The target was histidine triad nucleotide-binding protein 1 from Caenorhabditis elegans. The site ran along its N-terminal helix, through the following loop and helix, and onto neighbouring loops.

Target sequence: MSEVDKAHLAAINKDVQANDTLFGKIIRKEIPAKIIFEDDEALAFHDVSPQAPIHFLVIPKRRIDMLENAVDSDAALIGKLMVTASKVAKQLGMANGYRVVVNNGKDGAQSVFHLHLHVLGGRQLQWPPG

Starting design, a 79-residue minibinder with two helices: SHMSPEAKRELNEMLEVLIELVRYKIQELKELREEYREMRSKLKPNSSISQQLKKEIEEIDIRIAKLRKKVKILKSMMQ

At the start, binder L15, L18, V22, L74 and M77 covered a hydrophobic strip formed by target L9, I12 and V16. Binder K25, R63 and K70 made salt bridges with the nearby acidic pair, target D15 and D20, while binder Y36 lay against target L22. All structures and outcomes here were computed, not measured, and real binding may differ.

## Trial 1: R63→N

Binder R63, on helix 2, formed salt bridges with target D15 and D20 and hydrogen-bonded to the D15 backbone. With asparagine there, the design was a far poorer predicted binder than the incumbent, the best design so far, and could not be placed reliably. A short, neutral side chain probably could not hold the acidic pair.

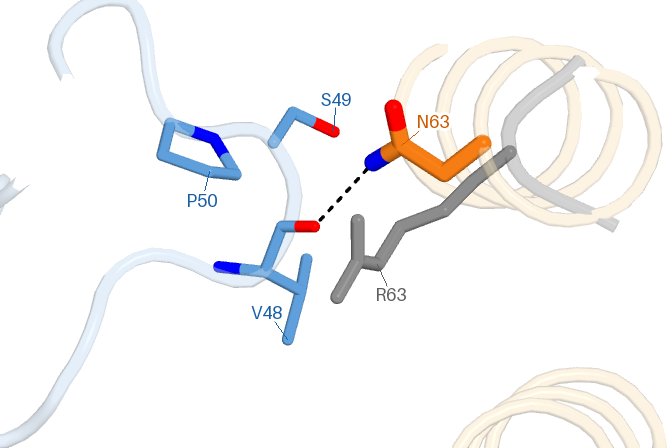
R63→N near target V48, S49 and P50, with the old binder overlaid on the new pose, the old side chain gray, the new one orange and target residues blue. Each close-up shows one of several predicted models, with close polar atoms joined by dashes; a bond that most other predictions lack is treated as absent in the text.

## Trial 2: E28→V/L32→D/E35→M

On binder helix 1, E28 paired with target R63, L32 grazed target D20 and T21, and E35 rested on target S111. Replacing all three gave a poorer predicted binder. Its position was too uncertain to show which substitution was responsible.

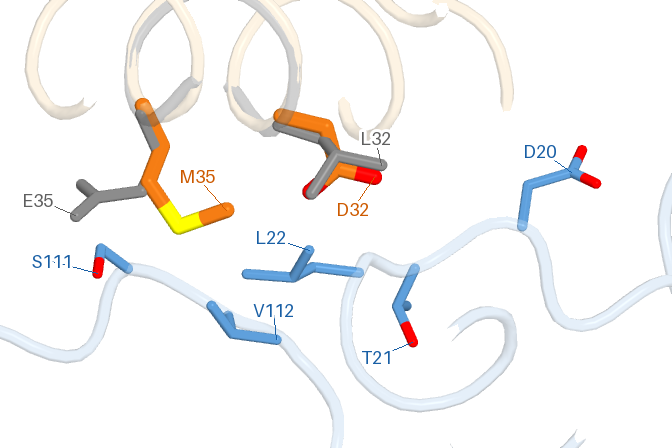
E35→M and L32→D with target D20, T21, L22, S111 and V112, the old binder overlaid on the new pose.

## Trial 3: L21→Q/L32→D/L74→I

Binder L21 lightly touched target N13 and V16, binder L32 skimmed target D20 and T21, and binder L74 sat against target I12. The variant was a much poorer predicted binder, with no dependable placement. Making two leucines polar may have disturbed the binder's own packing, though no substitution was isolated.

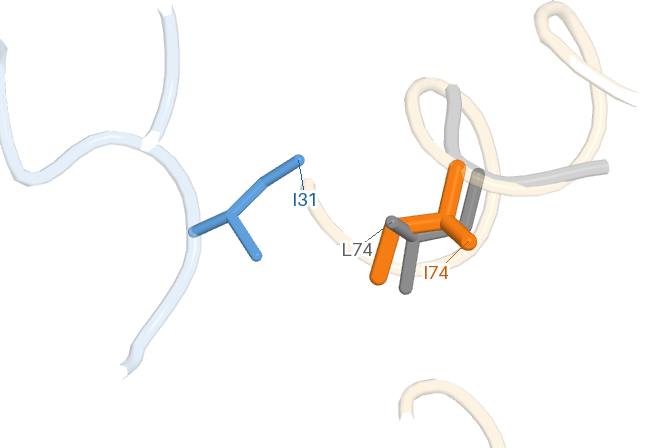
L74→I near target I31, with the old binder superposed on the new pose.

## Trial 4: L32→D/E35→M/E38→K

Binder L32 had marginal contact with target D20 and T21, binder E35 met target S111, and binder E38 had no consistent partner. A far poorer predicted binder resulted, its docking unresolved. It shared L32→D and E35→M with trial 2, which cast suspicion on that pair without separating them.

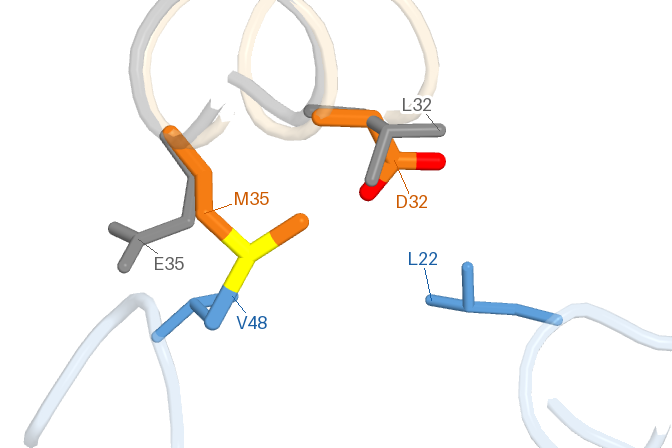
E35→M and L32→D with target L22 and V48, the old binder overlaid on the new pose.

## Trial 5: L21→Q/Y36→L/K70→H

Binder L21 brushed target N13 and V16, and binder Y36 both leaned on target L22 and hydrogen-bonded to its backbone. Binder K70 touched target I12 and paired with target D15. This combination was a poorer predicted binder, and its contacts could not be trusted. Losing polar links might have mattered, as might the glutamine at position 21.

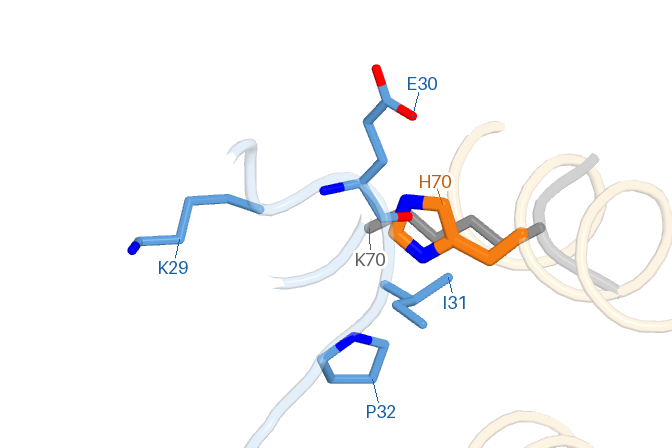
K70→H near target K29, E30, I31 and P32, with the old binder superposed on the new pose.

## Trial 6: L15→V/K25→W/M77→D

Binder L15 contacted target L9, and binder M77 contacted target D5 and L9. Binder K25 lay along target V16, hydrogen-bonded to the target A18 backbone and paired with target D20. The substitutions made a far poorer predicted binder with no settled pose. Tryptophan could not supply the salt bridge, and aspartate put a negative charge where target D5 had been close; either could have contributed.

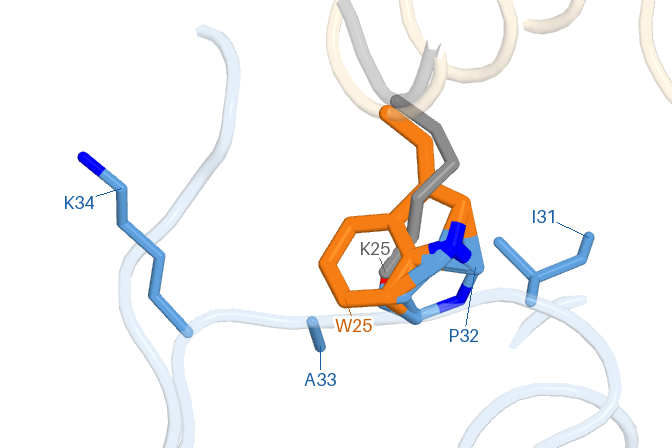
K25→W with target I31, P32, A33 and K34, the old binder overlaid on the new pose.

## Trial 7: K44→P/Q51→K/M78→I

Binder K44 and M78, in loops, and Q51, on helix 2, had no lasting contact with the target. The variant was about as good a predicted binder as the starting design, which remained the incumbent. The new residues also stayed off the interface, which probably explained the tolerance. Elsewhere, binder M77 left target L9 and binder E28 approached the like-charged target D20.

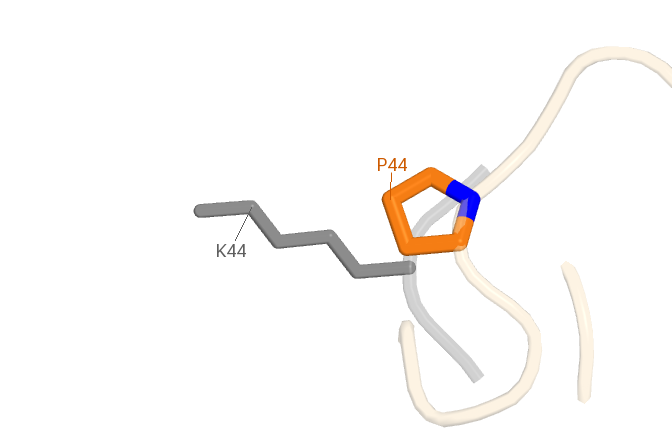
K44→P, with no target residue near enough to draw.

## Trial 8: K70→A

Binder K70 rested against target I12 and formed a salt bridge with target D15. Trimming it to alanine produced a poorer predicted binder whose placement was uncertain. This single substitution suggested that position 70 needed enough reach to engage those residues.

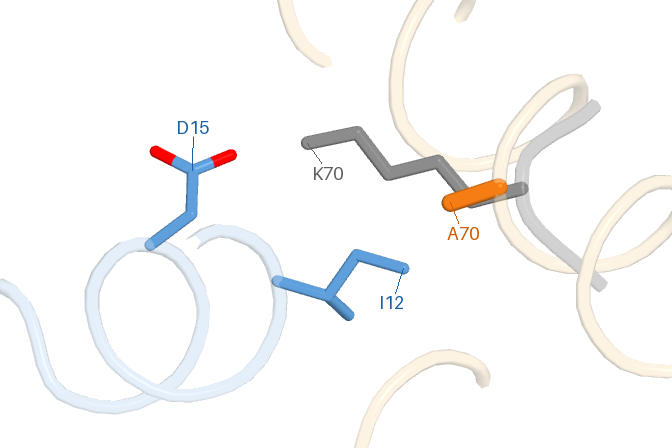
K70→A beside target I12 and D15.

## Trial 9: Q27→L/Y36→L/E59→K

Binder Q27 had no regular partner, binder Y36 held target L22 through packing and a backbone hydrogen bond, and binder E59 paired with target K25. The result was a better predicted binder, and all three substitutions entered the incumbent.

Binder L36 now met target I31, while binder L27 and K59 made no stable contact. Binder L32 settled against target L22 and K25, and binder M14, L15 and L18 lost contacts with target M1 or L9. Closer hydrophobic packing around target L22 and I31 may have outweighed the losses, but no substitution could be credited alone.

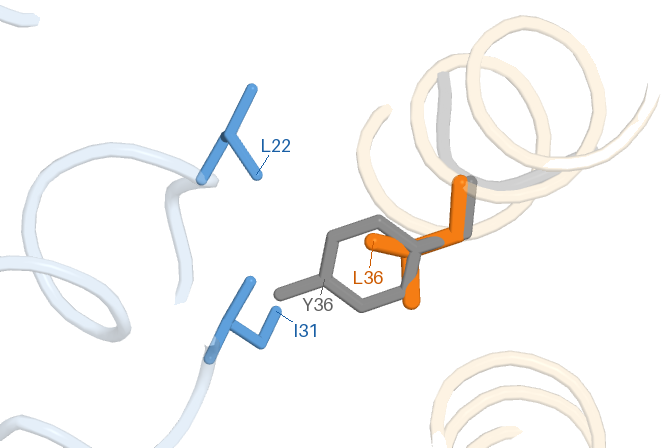
Y36→L with target L22 and I31, the old binder superposed on the new pose.

## Trial 10: V22→Y/E31→M/L32→N

In the new incumbent, binder V22 grazed target I12 and V16, binder E31 was unengaged, and binder L32 pressed against target L22 and K25. Changing them yielded a poorer predicted binder.

Binder Y22 reached target I12 and D15, binder M31 reached target F113, and binder N32 lay on target D20 and T21, hydrogen-bonding to the D20 backbone. Binder L36, however, lost target I31. The added contacts apparently did not compensate for the packing given up at positions 32 and 36.

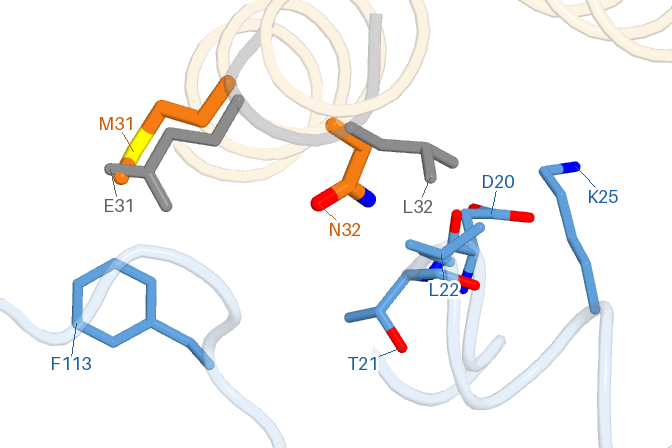
L32→N and E31→M with target D20, T21, L22, K25 and F113.

## Trial 11: H2→N

Binder H2, in the N-terminal loop, had no persistent target contact. Asparagine made neither a better nor a poorer predicted binder and was not kept. It too found no partner, so the position probably mattered little, although some contacts came and went elsewhere.

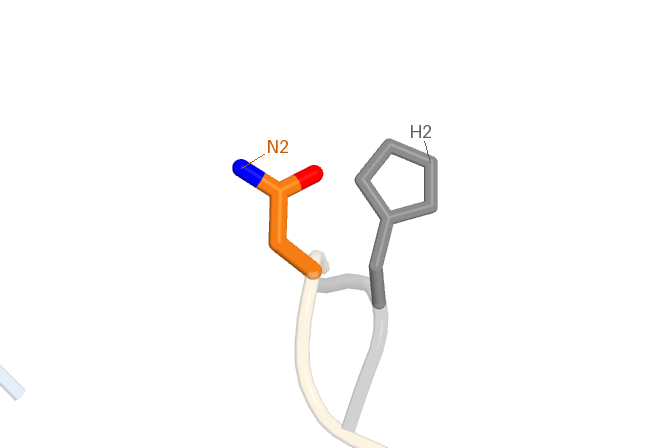
H2→N, with no target residue within drawing range.

## Trial 12: K70→H

Binder K70 still touched target I12 in the incumbent but no longer paired with target D15. Histidine gave a slightly better predicted binder and was carried forward. Binder H70 kept the I12 contact and hydrogen-bonded to D15, a double role that plausibly suited this boundary between hydrophobic and acidic surface. The gain may have been limited by the loss of binder R63's salt bridge to target D15 and binder K42's hydrogen bond to target S49.

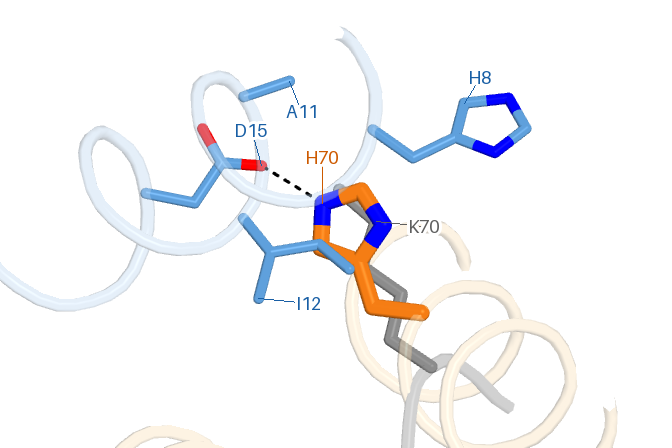
K70→H among target H8, A11, I12 and D15.

## Trial 13: L32→D/I49→L/K66→R

Binder L32 contacted target L22 and K25, binder I49 sat on target P32, and binder K66 paired with target D15. This variant was a poorer predicted binder than the incumbent.

Binder L49 and R66 preserved their predecessors' contacts, but binder D32 lay against target T21 and the like-charged D20. Binder L36 shifted from target I31 to L22, and binder E28 lost its salt bridge with target R63. Repulsion near D20 was a possible cause, though it was not isolated.

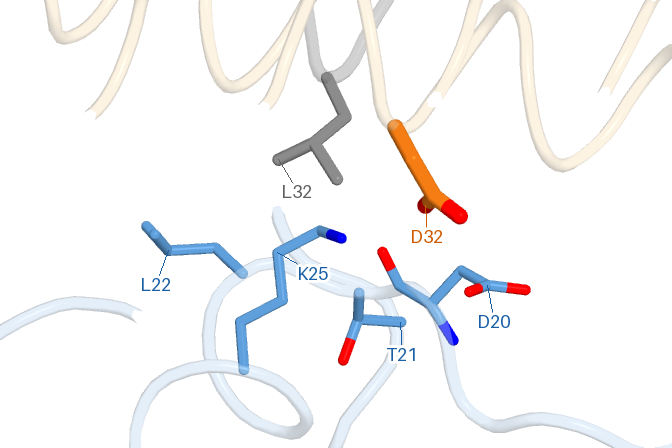
L32→D with target D20, T21, L22 and K25.

## Trial 14: L27→Q/E31→G/R63→K

Binder L27 and E31 had no steady partners, while binder R63 paired with target D20 and hydrogen-bonded to the target D15 backbone. A better predicted binder emerged and became the incumbent, restoring the original Q27.

Binder K63 kept the D20 salt bridge and packed against that residue, and binder Q52 gained contact with target P32. Binder Q27 and G31 stayed unengaged. Together with trial 1, this suggested that position 63 needed a long, positive side chain, though the contacts did not clearly explain the improvement.

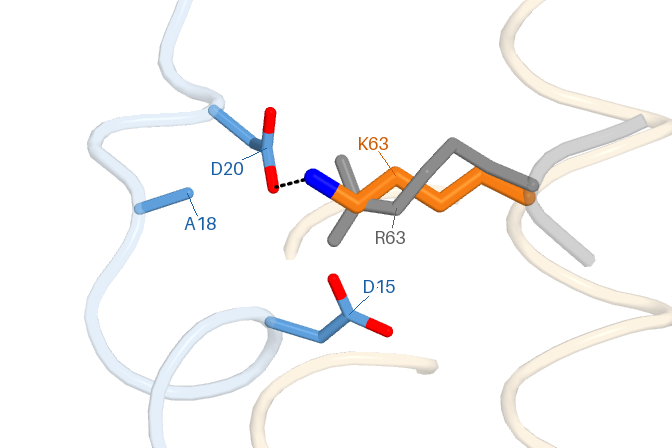
R63→K beside target D15, A18 and D20.

## Trial 15: K25→V

Binder K25 hydrogen-bonded to the backbones of target V16 and A18, packed against target V16 and D20, and formed a salt bridge with D20, despite lying near the positive target R63. Valine alone made the design a far poorer predicted binder, without a credible pose. The lysine was probably an anchor whose reach, charge and hydrogen bonds a short hydrophobic residue could not replace.

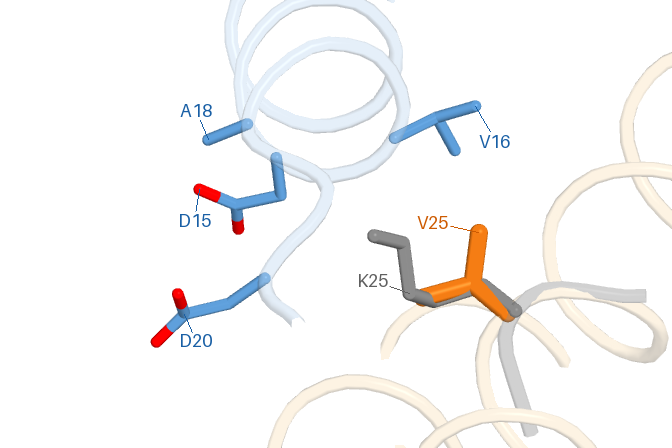
K25→V with target D15, V16, A18 and D20.

## Trial 16: E28→V/L32→D/L74→I

Binder E28 paired with target R63 but sat near the like-charged target D20. Binder L32 touched target T21, L22 and K25, and binder L74 touched target I12. The three substitutions gave a better predicted binder, which replaced the incumbent.

Binder V28 packed against target F113, binder D32 contacted target L22 and hydrogen-bonded to its backbone, and binder I74 retained target I12. Binder Y24 gained a hydrogen bond to target D65, while binder Q27 and E35 reached target F113 and V112, respectively.

L32→D had previously appeared only in poorer predicted binders. Removing the neighbouring acid at position 28 may have helped accommodate it, yet trial 2 also included E28→V. The benefit therefore seemed to depend on context, such as keeping E35 or having the intervening substitutions.

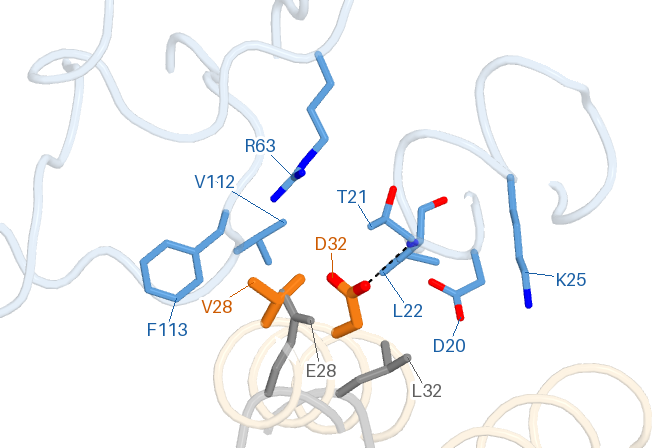
L32→D and E28→V with target D20, L22, R63, V112 and F113.

## Trial 17: E10→K/I49→Y/K59→E

Binder I49 rested on target P32, whereas binder E10 and K59 lacked stable contacts. The variant proved a much poorer predicted binder and could not be docked with confidence. Tyrosine may have been too bulky beside P32, but the two charge reversals could also have been responsible.

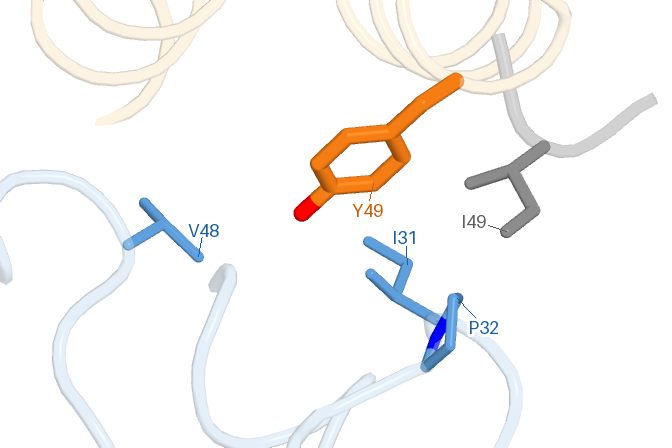
I49→Y near target I31, P32 and V48.

## The resulting design

The design from trial 16 was the best overall, a far better predicted binder than the start, with a confidently modelled interface. It carried E28→V/E31→G/L32→D/Y36→L/E59→K/R63→K/K70→H/L74→I.

Final sequence: SHMSPEAKRELNEMLEVLIELVRYKIQVLKGDREELREMRSKLKPNSSISQQLKKEIEKIDIKIAKLRKHVKIIKSMMQ

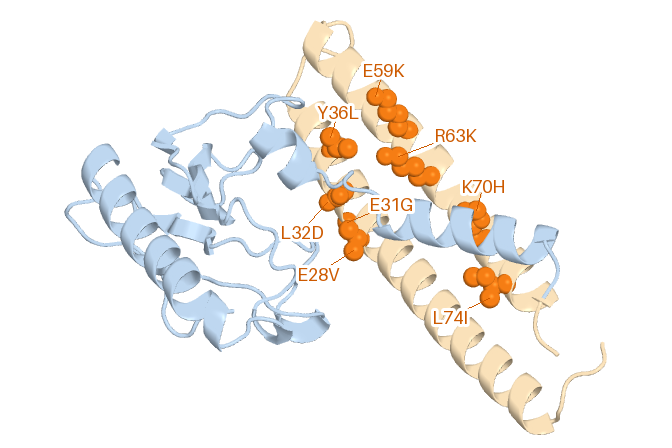
The whole final complex, with the target pale blue, the binder pale orange and side chains that differ from the start as orange spheres.

## What the target wanted

The predictions most clearly favored long, positive side chains at binder positions 25 and 63, both paired with target D20. Lysine served at 25, where it also bonded to the target A18 backbone, and lysine or arginine served at 63. Target D15 was met by binder K66 and H70, with histidine slightly preferred to lysine at 70.

Hydrophobic contacts flanked this charged centre. On one side, binder L18, V22, I73, I74 and M77 covered the target's N-terminal helix. On the other, binder L36 and M39 met target L22, binder V28 met target F113, and binder I49 met target P32. These assignments rested on modelled contacts and combined substitutions, so they were less certain. Position 32 accepted leucine for packing or, in the final context only, aspartate for a hydrogen bond to the target L22 backbone.

The predictions argued against short, neutral residues at binder positions 25, 63 and 70. More tentatively, they disfavored glutamine at 21, methionine at 35, tyrosine at 49, and a polar residue at 32 that settled against target D20 instead of L22.